# Fitting a nanobody to the helices and loops of a PIN domain

A protein surface that mixes oily side chains, charges and exposed backbone poses a chemical dilemma. Covering the oily parts releases water and generally favors binding, but covering a polar group is costly unless the binder replaces the hydrogen bonds that water provided. Our target, a PIN domain-containing protein from an unclassified Devosia, offers such a surface, and the binder is a nanobody (VHH).

Every structure and outcome described here is a computational prediction, and none comes from an assay.

Target sequence: MIVIDSSVALQWVLPEPDGERSRSYLGAPDTTAPDIILIEVANVLAKKVRADQMTADEAKVALSIVQDGIGRVAESAPLVHRSLELSVQLSHPVYDCVFLACAERHGRLATRDAPFIRRLTERGFGHLLEPTL

Starting nanobody: QVQLQESGGGLVQAGGSLRLSCAASGSIGILIFMGWYRQAPGKQRELVAHSTIFGLTEYADSVKGRFTISRDNAKNTVYLQMNSLKPEDTAVYYCNANIFRKGQPAEDYWGQGTQVTVSS

The two are predicted to dock like this:
């Protein structure tokens, strides 16, 4: 399976010039993500609403598209201990490492987070990255 | 099944204007993106403009300030206002819609294309 993070899922509903590869994962049945992804997406959408860039109703629709667009949402709680170990090992925030822990169980991580990609590659975790992003 | 009906192409002199429209019909899910691509002879198809269901827009650099995309969600219709047209805007313009239905991968649909010709 392919683990989706919020950097990919946000491009399903918020346009960027190079977002076409991220949009190819929308609705794909072989995708998964830890459920914290929904909180991360909701936080970004809430910021858009506060900045008058979206209405509250539009943000609700966008969140529903993201939720429906992921093949299987996994529980984050079982990943917490491994995520802490990875965060310490990588000197990187636990919020990103939960997606890596999910990838260790379920397959490769599709992400657009360039700093995280560099950290993973430098520390020998590049094999857990989906190469087409 | 989804169909895209384009209209508004034609021949126009440089500096002129055209307005393209595209209406989606059929078994429509969520039209997340609607917009326009173009293909000139001997060139690759390129994005001109997209509009999301939320009114957010994306333009190719070559058309910024001259073209304006707008969208009527109630009619499932997208418009492209093309001002200050140049000979290099000559192309076939294709309507594109990206459609999501729960339980299915998102799909792209394409119109048959409409010719825009800008004479010097």
């Amino acid at each position: 399976m392919i683990v989706i993070d919020s950097s990919v899922a946000l491009q399903w509903v918020l346009p960027e010039p190079d977002g076409e590869r991220s949009r190819s994962y929308l609705g794909a049945p072989d995708t998964t993500a830890p459920d914290i992804i929904l909180i991360e997406v909701a936080n970004v959408l809430a910021k858009k609403v506060r900045a008058d860039q979206m209405t509250a109703d539009e943000a609700k629709v966008a969140l529903s598209i993201v939720q429906d667009g992921i093949g299987r949402v996994a529980e984050s709680a079982p990943l917490v201990h491994r995520s802490l170990e990875l965060s310490v090992q990588l000197s990187h925030p636990v919020y990103d490492c939960v997606f890596l822990a999910c990838a260790e169980r379920h397959g490769r991580l599709a992400t657009r987070d360039a700093p995280f990609i560099r950290r993973l590659t430098e520390r020998g975790f590049g094999h857990l990255l989906e190469p087409t992003l | 099944q989804v169909q895209l009906q384009e209209s508004g192409g034609g021949l126009v002199q440089a500096g002129g204007s055209l307005r393209l429209s595209c209406a989606a019909s059929g078994s429509i899910g969520i039209l997340i993106f609607m917009g326009w691509y173009r293909q000139a002879p001997g060139k690759q198809r390129e994005l001109v403009a997209h509009s999301t269901i939320f009114g957010l827009t994306e333009y190719a650099d070559s058309v910024k300030g001259r073209f304006t995309i707008s969208r009527d969600n109630a009619k499932n219709t997208v418009y492209l206002q093309m001002n200050s047209l140049k000979p290099e805007d000559t192309a076939v313009y294709y309507c594109n819609a990206n459609i999501f239905r729960k339980g299915q991968p998102a799909e792209d649909y394409w119109g048959q294309g409409t010719q825009v010709t800008v004479s010097s």

Residues are numbered sequentially along each chain, without an antibody numbering scheme. The target's site includes a loop around Pro15, a stretch carrying Arg23 and Leu26, and a helix bearing Val61, Ile65 and Asp68. The nanobody meets it mainly through its variable loops, CDR1, CDR2 and CDR3. Each mutant is compared with the parent sequence, meaning the best design up to that point.

## 1. F33N/F100Y

The first mutant combines F33N in CDR1 with F100Y in CDR3, and it ranks lower than the starting sequence. Phe33 rests against the target's Pro15 and Arg23, which the smaller, polar Asn33 hardly reaches. Tyr100 keeps target Leu26, adds Gly27 and hydrogen-bonds to the backbone of Asp68, but gives up Ile65 and Gly69.

The binder's Lys102 also loses its salt bridge to target Asp68, although its Ile32 gains target Leu26. Lost nonpolar contact is a plausible cause, but either substitution could be responsible. Neither is kept.

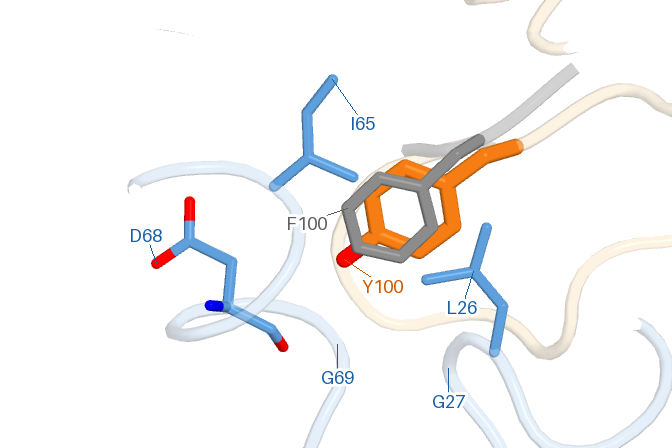
F100Y beside target Leu26, Ile65 and Asp68, with the old side chain in gray, the new one in orange and target residues in blue. Dashes in these pictures mark polar contacts in a single prediction; a bond that most other predictions lack is treated as absent in the text.

## 2. F100L

F100L, on its own, is predicted to be strongly deleterious. Phe100 spans the target's Leu26 and the helix residues Ile65, Asp68 and Gly69. With leucine, no reliable placement of the nanobody emerges, so there are no new contacts to inspect. Leucine is still hydrophobic, which suggests that reach or shape matters here too. The parent sequence stands.

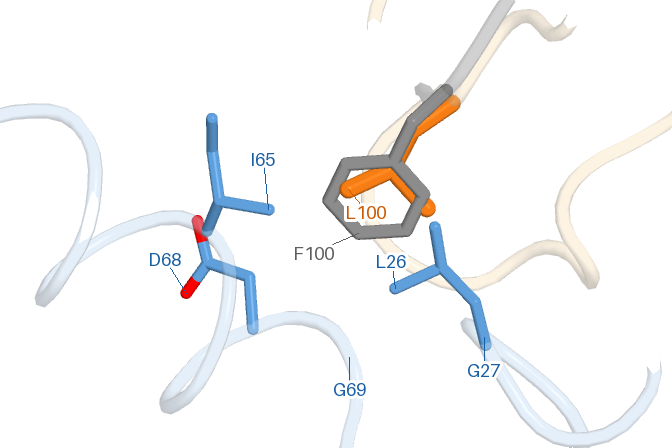
F100L with target Leu26, Ile65, Asp68 and Gly69.

## 3. N98L/F100W

The CDR3 pair N98L/F100W comes out ahead in the prediction. Asn98 has no consistent target partner, whereas Leu98 lies against the target's Arg23. Arginine carries a hydrocarbon stretch beneath its charged tip, so it can suit a nonpolar neighbor. Trp100 retains target Leu26, Ile65 and Asp68, though not Gly69, and the binder's Ile32 now reaches Leu26 as well.

Fuller coverage of this patch may explain the gain, but the credit cannot be divided. Both substitutions enter the parent sequence.

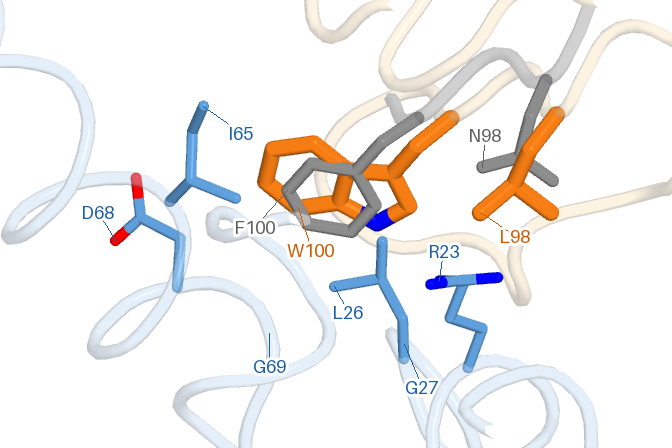
N98L/F100W with target Arg23, Leu26, Ile65 and Asp68.

## 4. T52I/A106I

With T52I in CDR2 and A106I in CDR3, the mutant ranks far lower. Thr52 sits against target Pro15, while Ile52 only grazes Arg23. Ile106 touches target Leu26 and Gly27 but lacks the backbone-to-backbone hydrogen bond that Ala106 makes with Leu26.

The whole nanobody shifts. Its Glu58 gains a salt bridge to target Arg23, and its Trp100 meets target Ser64 and hydrogen-bonds to Asp68. Meanwhile, binder Phe33, Leu98 and Trp100 come away from target Pro15, Arg23 and Leu26, respectively. Extra bulk at either position may disturb the fit, and both substitutions are dropped.

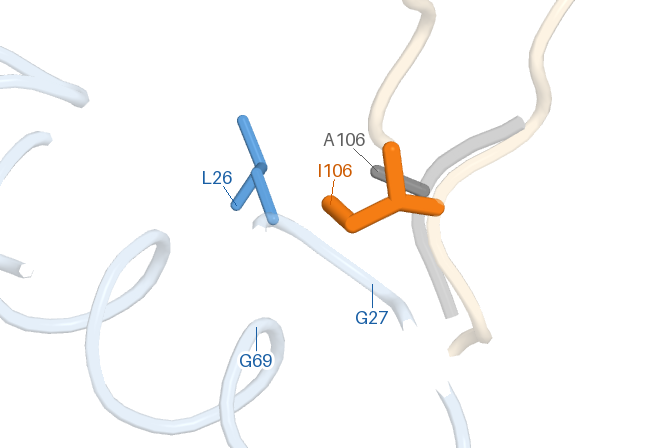
A106I near target Leu26, Gly27 and Gly69, with the old binder laid onto the new pose.

## 5. F33Y

F33Y adds a hydroxyl to the CDR1 ring and is predicted to be deleterious. In the parent sequence, Phe33 contacts target Trp12, Pro15 and Arg23, of which Tyr33 keeps only Arg23. The binder's Trp100 picks up target Gly69, evidently without making up the difference. The hydroxyl may prevent the ring from settling against the loop, and Phe33 stays.

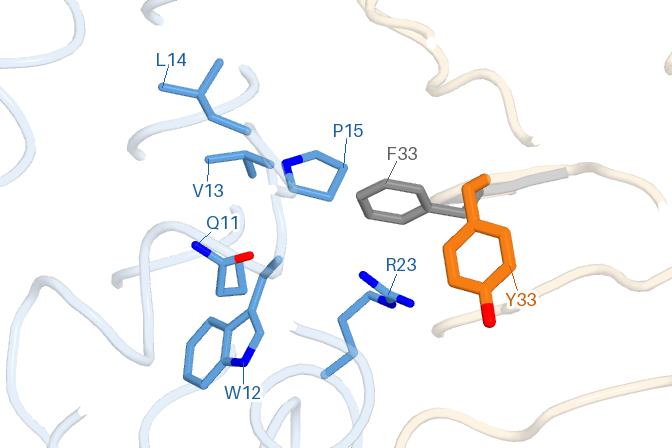
F33Y with target Trp12, Pro15 and Arg23.

## 6. F54N

The CDR2 substitution F54N comes out far behind in the prediction. Phe54 occupies a largely nonpolar patch formed by target Val13, Met54, Glu58, Val61 and Ala62. Asn54 reaches only the target's Met54 and Glu58. Elsewhere, binder Phe33 loses target Pro15, while binder Trp100 gains target Gly69.

A small amide probably cannot replace the broad hydrophobic face of the ring. The substitution is discarded.

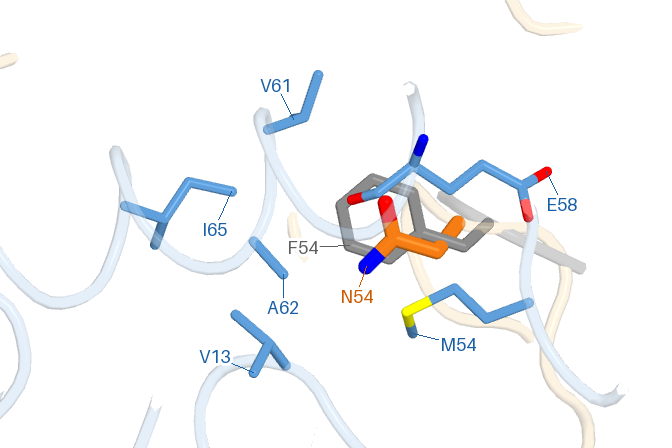
F54N with target Val13, Met54, Glu58, Val61 and Ala62.

## 7. T52N

T52N, also in CDR2, is predicted to be beneficial. Where Thr52 leans on target Pro15, Asn52 forms a hydrogen bond to the backbone of target Val13. The binder's Phe54 loses its own contact with Val13, so there is a trade.

Asparagine's amide extends farther than threonine's hydroxyl, and it appears to supply the polar partner that this piece of backbone can use. Asn52 joins the parent sequence.

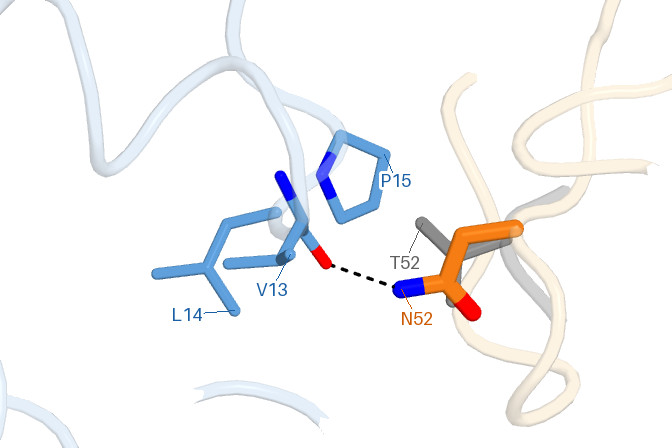
T52N with target Val13, Leu14 and Pro15.

## 8. L56M

The mutant carrying L56M ranks higher. In CDR2, Leu56 touches just Pro15 on the target, and Met56 keeps that contact while extending to target Leu14 and Met54. Methionine is longer, unbranched and more flexible, which probably lets it follow nonpolar surface that leucine cannot reach. Met56 is carried forward.

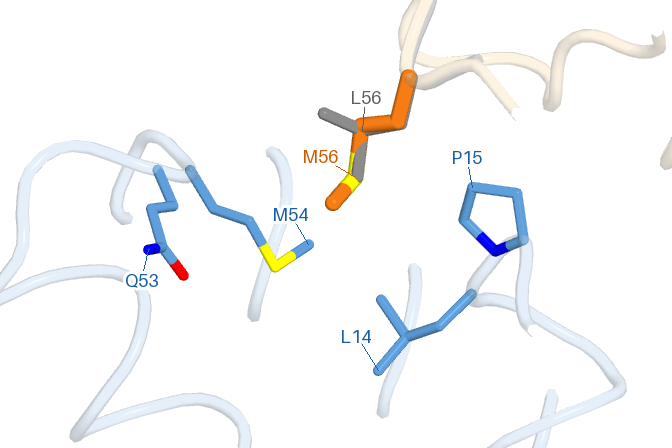
L56M with target Leu14, Pro15, Gln53 and Met54.

## 9. R101S

R101S removes a positive charge from CDR3 and is predicted to be neutral. Neither arginine nor serine engages the target consistently here, which may be why so large a chemical change matters so little. Binder Ile32 slips off target Leu26 at no apparent cost. The parent sequence keeps Arg101.

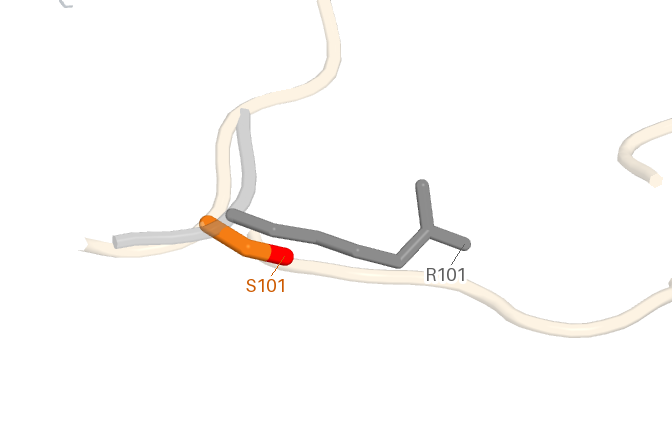
R101S, with no target residue close enough to be drawn.

## 10. G29S

G29S in CDR1 ranks about level with the parent sequence. Serine adds a small polar side chain and restricts the backbone more than glycine does, but neither residue has a lasting contact with the target. The substitution is not adopted.

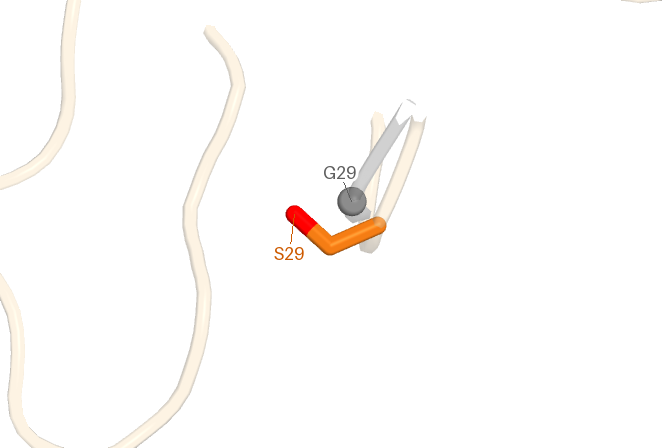
G29S, with no target residue within drawing range.

## 11. G29S/G55H

Pairing G29S with G55H in CDR2 leaves the prediction essentially unchanged. Neither position holds on to the target before or after, although binder Phe33 gains target Val13. Position 55 lies between the binder's Phe54 and Met56, a reminder that neighbors in sequence need not share a role at the interface. Both glycines remain.

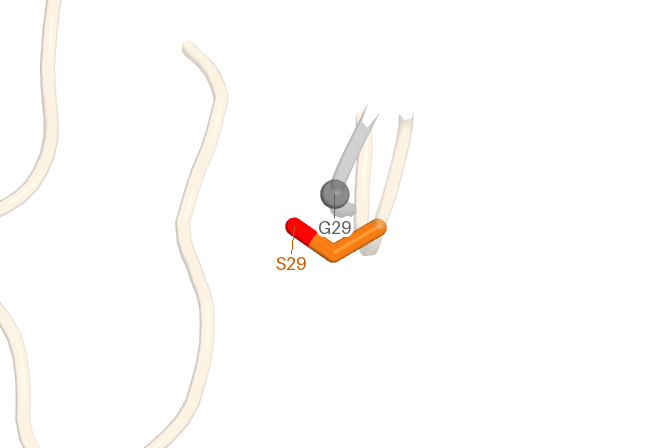
G29S from this double mutant, with no target residue near enough to show.

## 12. I32L

For I32L, a change of branching in CDR1, the predicted effect is neutral. Ile32 touches target Leu26 and Ile65, while Leu32 keeps only Ile65, and the binder's Pro105 gains target Gly27. The link from this position to Leu26 seems dispensable, or at least easy to offset. Ile32 is retained.

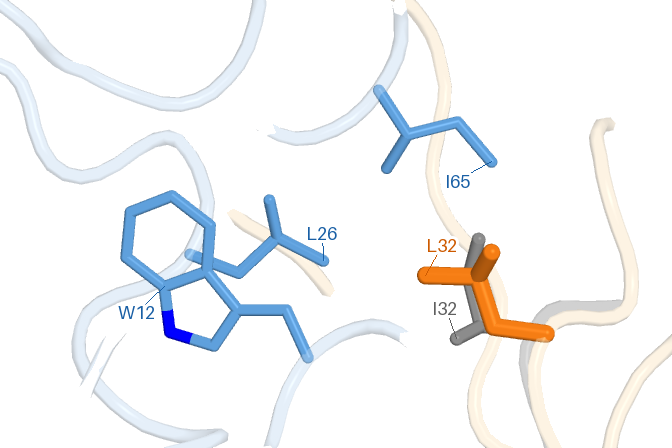
I32L with target Trp12, Leu26 and Ile65.

## 13. F54Y

F54Y ranks far lower than the parent sequence. Like phenylalanine, Tyr54 contacts target Met54, Glu58 and Ala62. It adds a hydrogen bond to the backbone of Ala62 but loses Val61.

A hydroxyl must shed water to enter an interface, and satisfying it here may pull the ring out of its preferred position. A new hydrogen bond is therefore no guarantee of better predicted binding. Phe54 stays.

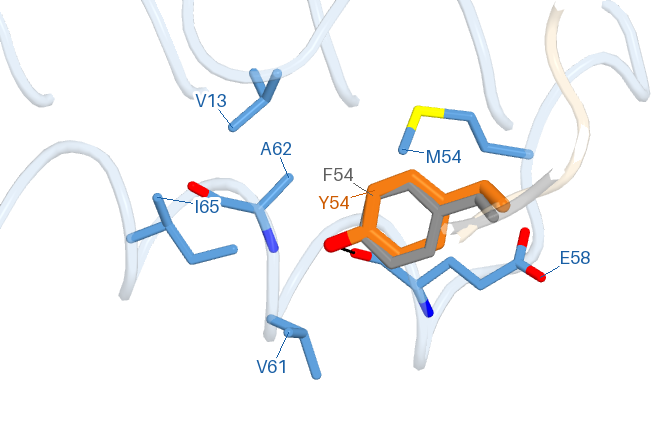
F54Y with target Met54, Glu58, Val61 and Ala62.

## 14. G29S/I99V

G29S/I99V comes out roughly even in the prediction. Valine trims a carbon from CDR3 position 99, and neither substituted position has a stable target contact in either design. Binder Phe33 gains target Val13 while binder Ile32 loses target Leu26, with no clear net effect. The parent sequence is unchanged.

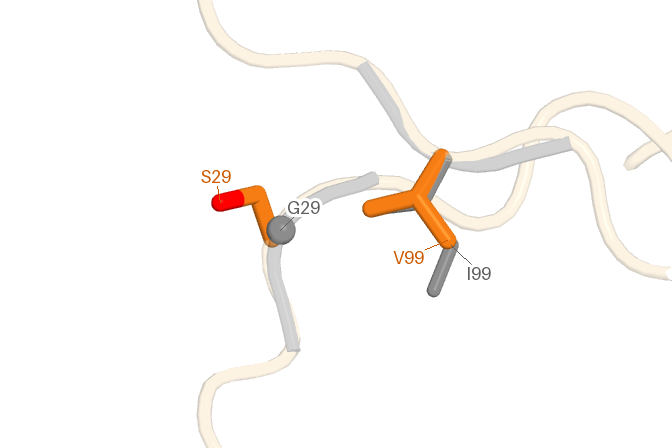
G29S/I99V, with no target residue close enough to appear.

## 15. E58L/W100M

Together, E58L in CDR2 and W100M in CDR3 are predicted to be neutral. Leu58 covers the same target residues as the binder's Glu58, namely Pro15, Glu16 and Pro17. Met100 holds target Leu26 and Asp68 but releases Ile65.

Binder Lys102 loses target Asp68, salt bridge included, and binder Ile32 loses target Leu26. In return, binder Phe33 and Pro105 gain target Val13 and Gly27, respectively. The contacts do not reveal whether each substitution is harmless or one offsets the other. Neither is kept.

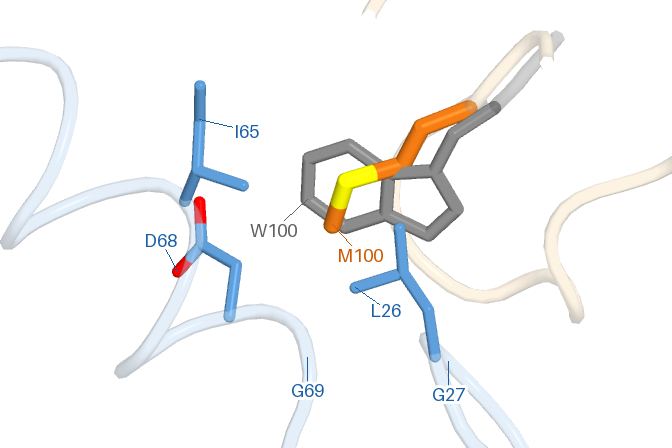
W100M with target Leu26, Ile65 and Asp68.

## 16. F33W/I53G

The mutant with F33W in CDR1 and I53G in CDR2 comes out behind in the prediction. Trp33 preserves the contacts of Phe33 with target Leu14, Pro15 and Arg23, and adds a hydrogen bond to the backbone of Trp12. Gly53 loses the faint contact that Ile53 has with target Val61 and Ile65.

The binder's Glu58 gains a hydrogen bond to the backbone of target Glu16 but leaves Pro17, and binder Ile32 leaves target Leu26. The larger ring may fit less well, or glycine may loosen CDR2, but the contacts do not settle the cause. Both substitutions are set aside.

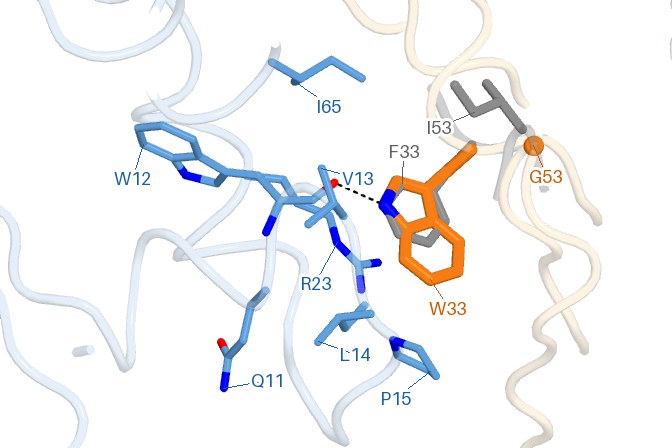
F33W/I53G with target Trp12, Leu14, Pro15, Arg23 and Ile65.

## The final design

The best design overall is mutant 8, which carries T52N/L56M/N98L/F100W. It ranks far higher than the starting nanobody, and its interface is predicted with confidence.

Final sequence: QVQLQESGGGLVQAGGSLRLSCAASGSIGILIFMGWYRQAPGKQRELVAHSNIFGMTEYADSVKGRFTISRDNAKNTVYLQMNSLKPEDTAVYYCNALIWRKGQPAEDYWGQGTQVTVSS

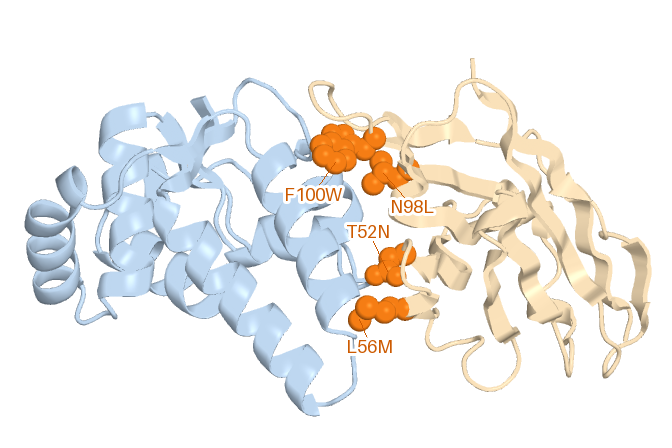
The final complex, with the target in pale blue, the binder in pale orange and the side chains that differ from the start as orange spheres.

## What this target wants from a binder

The predictions favor plain phenyl rings at binder positions 33 and 54. Phe33 covers target Leu14, Pro15 and Arg23, while Phe54 covers the patch around target Val61. Nearby, they favor an amide at binder position 52 to hydrogen-bond with the backbone of target Val13, and a long, flexible hydrophobic side chain at 56.

In CDR3, the preferred combination is Leu98 against target Arg23 and Trp100 across target Leu26, Ile65 and Asp68. Position 100 seems to need reach more than strict aromaticity, since leucine fares badly but methionine is tolerated alongside E58L. The modelled interface also includes hydrogen bonds from binder Tyr37 to target Glu20 and between the backbones of binder Ala106 and target Leu26, plus a salt bridge from binder Lys102 to target Asp68. None of these is tested in isolation.

The predictions argue against tyrosine at binder positions 33 or 54, a small polar residue at 54, and isoleucines at 52 and 106 together. They show little to gain from the substitutions tried at 29, 55, 99 and 101, where the nanobody has no regular contact with the target.